# Substitutions in a minibinder directed at an Alistipes DUF4251 protein

The target, a DUF4251 domain-containing protein from Alistipes, has the sequence: MKTKMLVLFALALLGTAEKATAQAADKKTARKEKKELRQSIDRARHQQALDAILDSAFVLQANAVLLENYPRQQVDFHRNFVSMEGGHFSIQMSSIAANPVLKTGGEVSRMRIRTDKKGFVRCRIDLSGIVMTSSTVYLTLYPDSNEATATVRSLRGGRGVTLEGVIVPAADAEVLRNISTY

The starting design, a 74-residue minibinder, is: QPPPYLQGLSEPQQIDVYLREIFPDLNDPNSPNKYPPAPIPKEFDLDDDDEDDEDDDYELYSWTPGGLKLLKPR

The site is broad and made mostly of strands and loops. The binder's helix lies over a largely nonpolar patch around target L67, M93 and V161. A long binder loop passes target R156 and Y138, and the binder's first strand pairs with target residues 111–115, beside R112 and R114. All structures and binding changes described here are computed, not measured. Each trial modifies the template, meaning the best design so far.

## Trial 1. I22K+D28K+N30F+S62K

Helix residue I22 rests against target R159, G160 and V161, loop residues D28 and N30 graze target R156, and strand residue S62 hydrogen-bonds to target R112. The prediction is a far worse binder. No reliable complex emerges. Placing lysines beside target arginines may cause repulsion, although no substitution is tested alone.

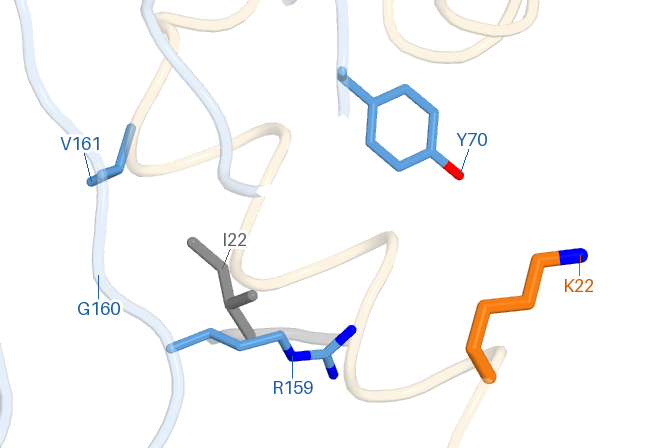
I22K overlaid on the earlier pose near target R159–V161, with the old side chain gray, the new one orange and target residues blue. Dashes in these pictures mark polar contacts in a single prediction; only those that persist from model to model count as bonds in the text.

## Trial 2. E11Q+R20H+P29L+E43D

In the helix, E11 brushes target P71 and R20 contacts target L102. In the loop, the P29 backbone hydrogen-bonds to target R156, and E43 lies against target R122. Checked in silico, the variant binds about as well as the template. Q11 meets target Y70, L29 reaches target I130 and D43 forms a salt bridge with target R122, perhaps offsetting the contacts lost at positions 20 and 29.

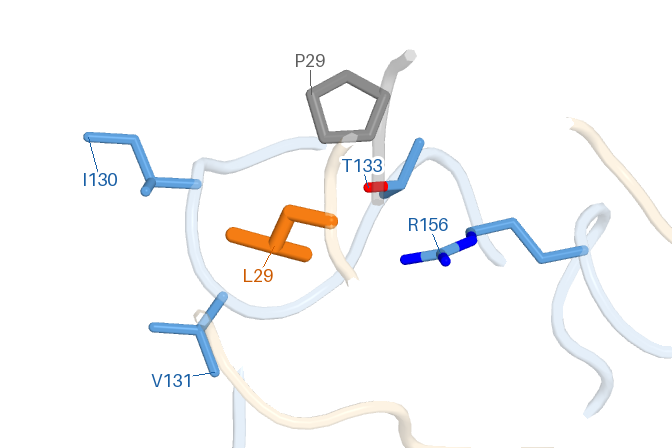
P29L near target I130 and R156, with the old binder overlaid on the new pose.

## Trial 3. Q13F+P41A+F44Y+Y58L

Helix residue Q13 has no regular partner. Loop residues P41 and F44 share target Y138, with F44 also touching target R122, C123 and L139, while strand residue Y58 covers target R114 and D116. These substitutions are expected to weaken binding greatly. The variant cannot be placed with confidence. Disturbing both residues at target Y138 is one possible cause.

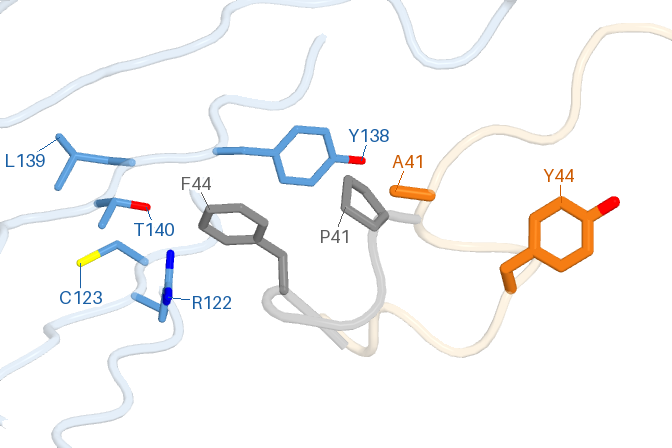
F44Y and P41A overlaid on the earlier pose near target R122 and Y138.

## Trial 4. I22A+L46F+D56G+L60E

I22 contacts target R159–V161, loop residue L46 touches target R112, R114 and C123, and strand residue L60 leans on target R114. D56, in the loop, has no lasting contact. For this variant, predicted affinity improves, and it becomes the template.

E60 forms salt bridges with target R112 and R114, while F46 lies against both and against target R122. A22 touches the target only lightly, binder Y18 and F23 now reach target V161, and binder S62 releases target R112. Charge complementarity and a closer helix fit are both plausible explanations, which this trial cannot separate.

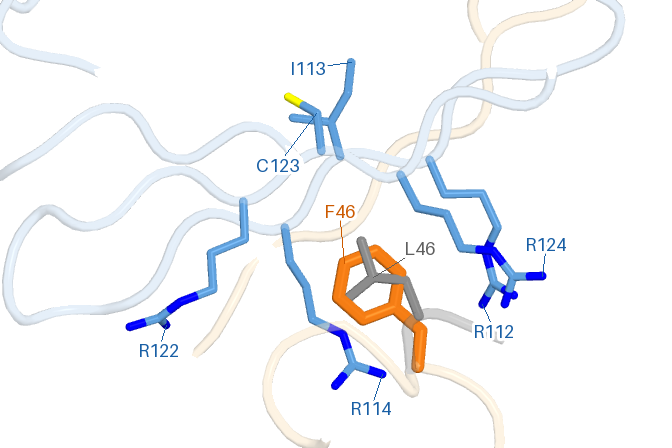
L46F among target R112, R114 and R122.

## Trial 5. L19M+F23L+P41V+E59F

In the template's helix, L19 touches target I96, and F23 nestles among target M93, M132, V152 and V161. P41 contacts target Y138, and E59 pairs through its backbone with target T115. The result is a far worse predicted binder. The pose moves: M19 meets target L67, M93 and S95, L23 loses target M132 and V161, and V41 disengages. F59 preserves the strand pairing, so the difficulty may lie in the helix or loop.

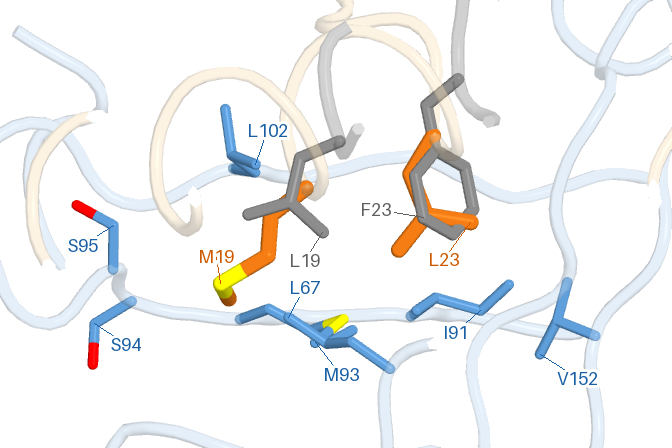
F23L and L19M near target L67, M93 and V152.

## Trial 6. Y18F

Helix residue Y18 lies among target L67, E68, Y70, R159 and V161, and hydrogen-bonds to the backbone of target E68 and G160. In silico, Y18F looks like a downgrade. F18 retains contact with target L67, E68 and R159 but makes neither hydrogen bond. Since only the hydroxyl is removed, that group probably fastens the ring between the two target loops.

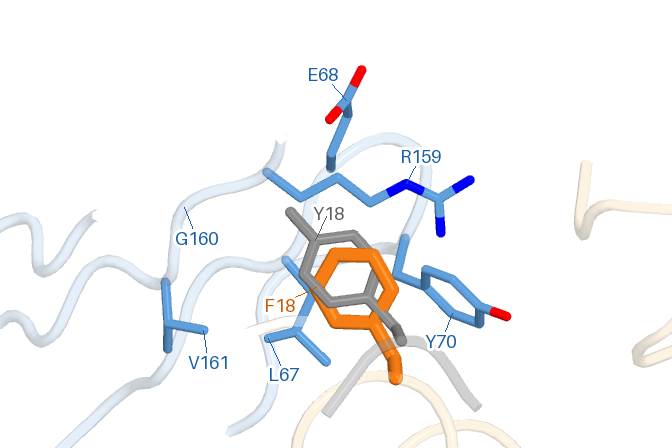
Y18F near target E68, R159 and G160.

## Trial 7. F44R

F44 sets its ring against target R122, C123, Y138 and L139. F44R is predicted to weaken binding. R44 finds no stable partner, and the binder moves, costing its Y18 the contact with target E68. A flexible cation probably suits this partly nonpolar surface poorly, especially beside target R122.

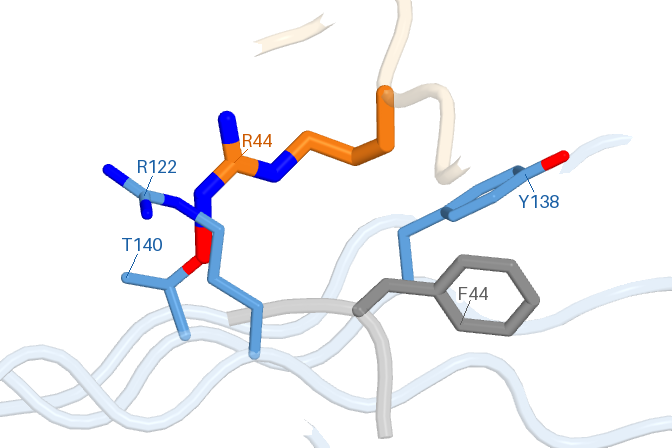
F44R near target R122 and Y138, with the old binder overlaid on the new pose.

## Trial 8. F23Y

F23 occupies the hydrophobic patch formed by target M93, M132, V152 and V161. For the F23Y variant, computed affinity declines. Y23 hydrogen-bonds to the backbone of target V152 and V161 but leaves both methionines. The new bonds apparently do not repay the cost of burying a hydroxyl and giving up nonpolar contact.

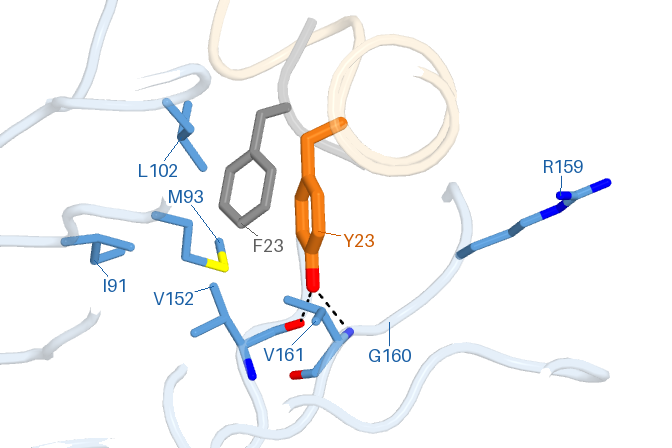
F23Y near target M93, V152 and V161.

## Trial 9. Q14Y+D49W+E60I+L71Y

Helix residue Q14 hydrogen-bonds to target Y70. Loop residue D49 forms a salt bridge with target R114, as E60 does with both R112 and R114, and L71 in the second strand grazes target R110. The model indicates a worse binder. Y14 stays against target Y70 and bonds to Q73, but W49 and Y71 are idle, and I60 offers target R114 only nonpolar contact. Losing the acidic partners of the arginines is a likely contributor.

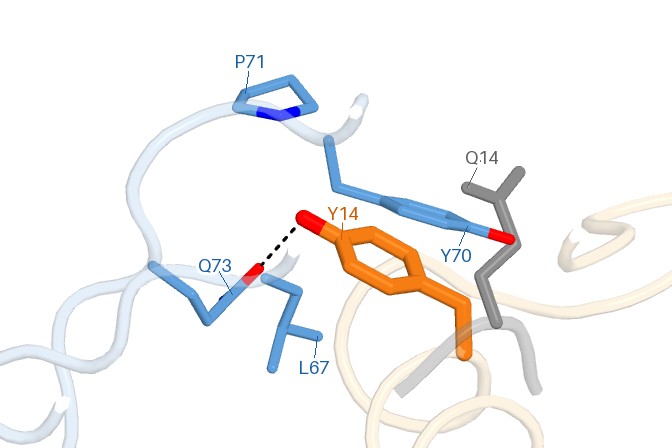
Q14Y near target Y70 and Q73, with the old binder overlaid on the new pose.

## Trial 10. F23L+E59S+E60K+R74F

F23 sits in its hydrophobic patch, and E60 bridges target R112 and R114. The E59 backbone and the terminal R74 both hydrogen-bond to target T115. Evaluated computationally, the combination looks like a step down. S59 keeps the pairing, but L23 loses the target methionines, F74 detaches and K60 places a positive charge against target R114. Any of these last three could be responsible.

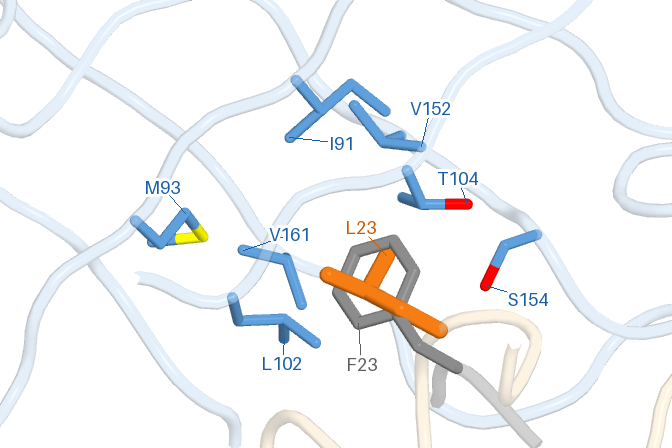
F23L near target M93, V152 and V161.

## Trial 11. P41L

P41 rests on target Y138, just ahead of binder F44 in the loop. The expectation is that P41L weakens binding. L41 makes no persistent contact, the pose changes, and binder S31 and Y35 lose their hold on target R156 and G157. Proline may be shaping the loop, which would also fit the disengagement of valine in trial 5.

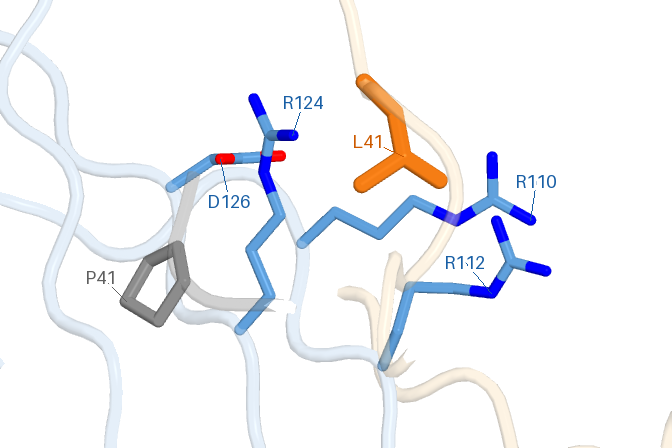
P41L with target R110, R112, R124 and D126, the old binder overlaid on the new pose.

## Trial 12. P24A

P24, late in the helix, touches target R156 and G157. With P24A, predicted affinity improves, and the substitution is carried into the template. A24 itself has no regular target contact, but binder I15 and D16 engage target I96, and F23 moves toward target I91, L102 and T104. Alanine restores a backbone amide hydrogen and favors helical geometry, so it may let the helix seat better.

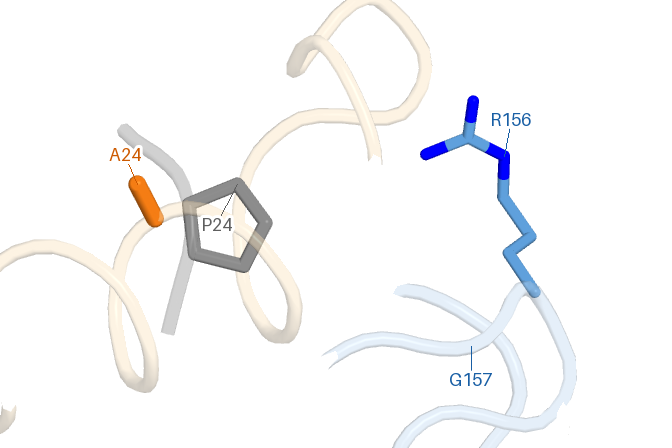
P24A beside target R156 and G157.

## Trial 13. F46S

F46 lies against target R112, R114 and R122, and its backbone hydrogen-bonds to R114. No appreciable change in binding is predicted, and the template keeps F46. S46 loses all these contacts, while small gains and losses appear elsewhere. The ring therefore seems dispensable here, which argues against crediting L46F alone for trial 4.

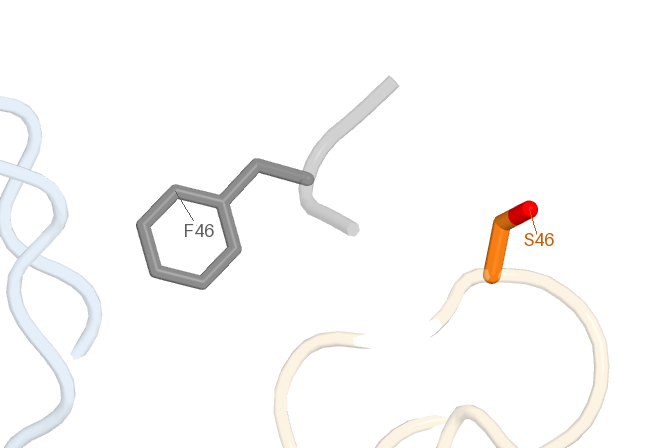
F46S with the old binder overlaid on the new pose and no target residue near enough to draw.

## Trial 14. L26V+N27I+Y58D+Y61V

At the helix end, L26 contacts target M132, V152 and S154, and N27 hydrogen-bonds to target T104. In the strand, Y58 bonds to target R114, and Y61 covers target L54 and I113. In silico, this looks like a large downgrade. V26 no longer reaches target S154, I27 and D58 lose the hydrogen bonds, and V61 keeps only its backbone pairing. Weakening helix and strand together may explain the size of the loss.

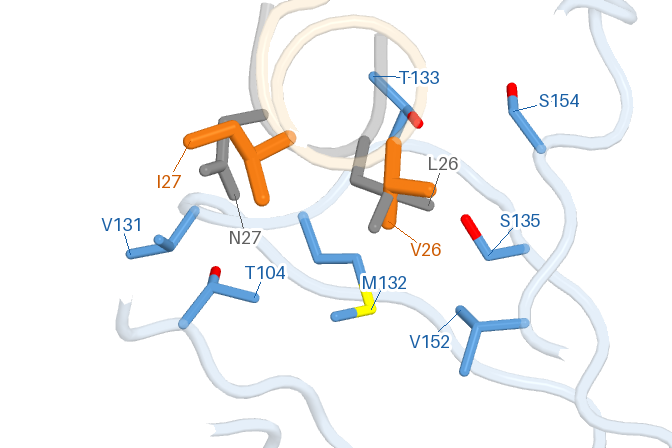
L26V and N27I near target T104, M132 and V152.

## Trial 15. L19N+F23R+D57H+P65F

L19 now contacts target L67 and M93, and F23 touches target I91, M93 and L102–T104. In the loops, D57 meets target K117 and P65 skims target V108 and S109. Binding is expected to weaken sharply. The model finds no dependable arrangement of the complex. Polar and charged groups in the helix's hydrophobic face are the likeliest cause, though they are not isolated.

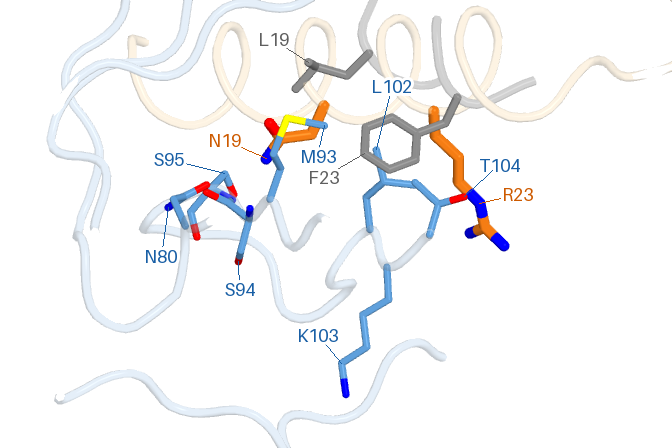
F23R and L19N overlaid on the earlier pose near target M93 and L102.

## Trial 16. L26M+N33E+D47Y+W63Y

L26 contacts target M132, V152 and S154. In the loop, N33 bonds to the target R156 backbone and D47 forms a salt bridge with target R112. Strand residue W63 lies among target M84, G86, G87, V108 and M111, hydrogen-bonding to S56. For this variant, modelled affinity declines steeply.

M26 loses target V152 and S154, E33 only grazes target R156, and Y47 exchanges the salt bridge for a hydrogen bond to target R110. Y63 bonds to the target G87 backbone but misses S56 and G86. These losses probably accumulate.

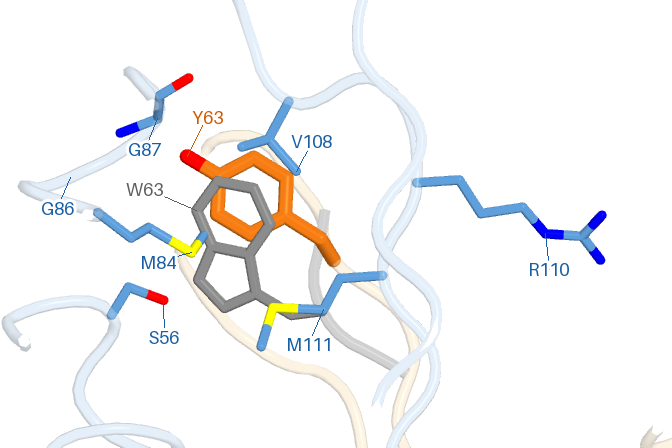
W63Y near target S56, M84 and M111.

## Trial 17. D16H+N27T+Y35R+F46L

Helix residue D16 hydrogen-bonds to the backbone of target I96–A98, and N27 to target T104. Loop residue Y35 binds target G158 and R159, and F46 contacts target R112, R114 and R122. The prediction is a worse binder. H16 and T27 lose their hydrogen bonds, and R35 gains a salt bridge with target E68 but approaches the like-charged R159. L46 still touches target R112 and R114. Since serine is tolerated at 46, the other substitutions are more suspect.

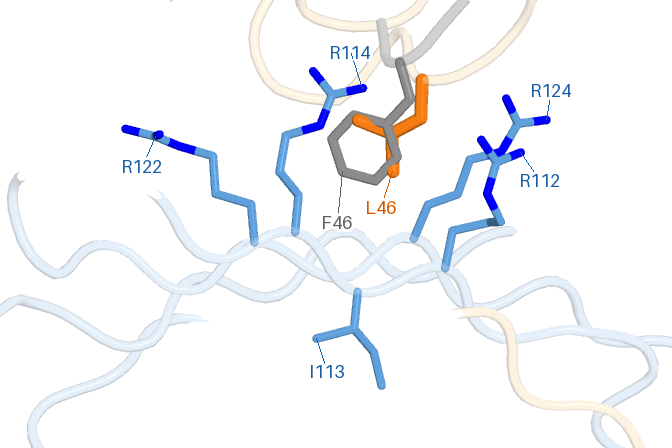
F46L near target R112, R114 and R122.

## The final design and the requirements of the site

The best design comes from trial 12 and carries I22A+P24A+L46F+D56G+L60E. Its interface is modelled with confidence, and it is predicted to bind far better than the starting design.

Its sequence is: QPPPYLQGLSEPQQIDVYLREAFADLNDPNSPNKYPPAPIPKEFDFDDDDEDDEDGDYEEYSWTPGGLKLLKPR

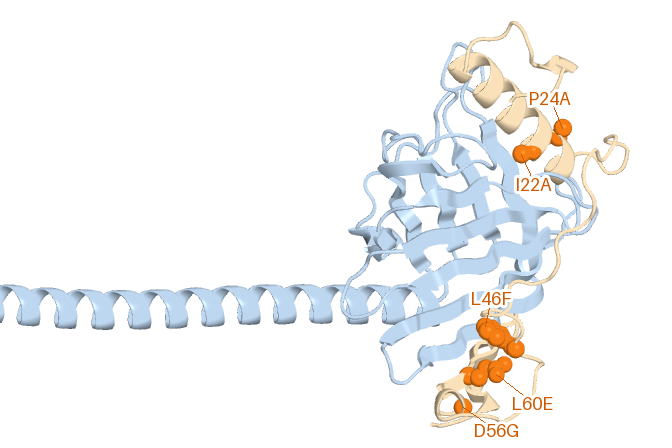
The final complex, with the target pale blue, the binder pale orange and side chains that differ from the start as orange spheres.

Single substitutions give the clearest guidance. The predictions favor tyrosine at binder position 18, where the hydroxyl can reach the target backbone, but phenylalanine at 23, where the surroundings are nonpolar. They prefer alanine to proline at 24, and proline at 41 and phenylalanine at 44 against target Y138. Position 46 appears permissive despite its contacts.

Combined substitutions support more tentative preferences: leucines at binder positions 19 and 26, a small residue at 22, hydrogen bonding from D16 and N27, and large aromatics at 61 and 63 along the paired strand. Acidic side chains, notably E60, appear to suit target R112 and R114. The predictions discourage positive charge beside the target's arginines, polar groups at 19 and 23, and changes that unsettle the loop around binder P41.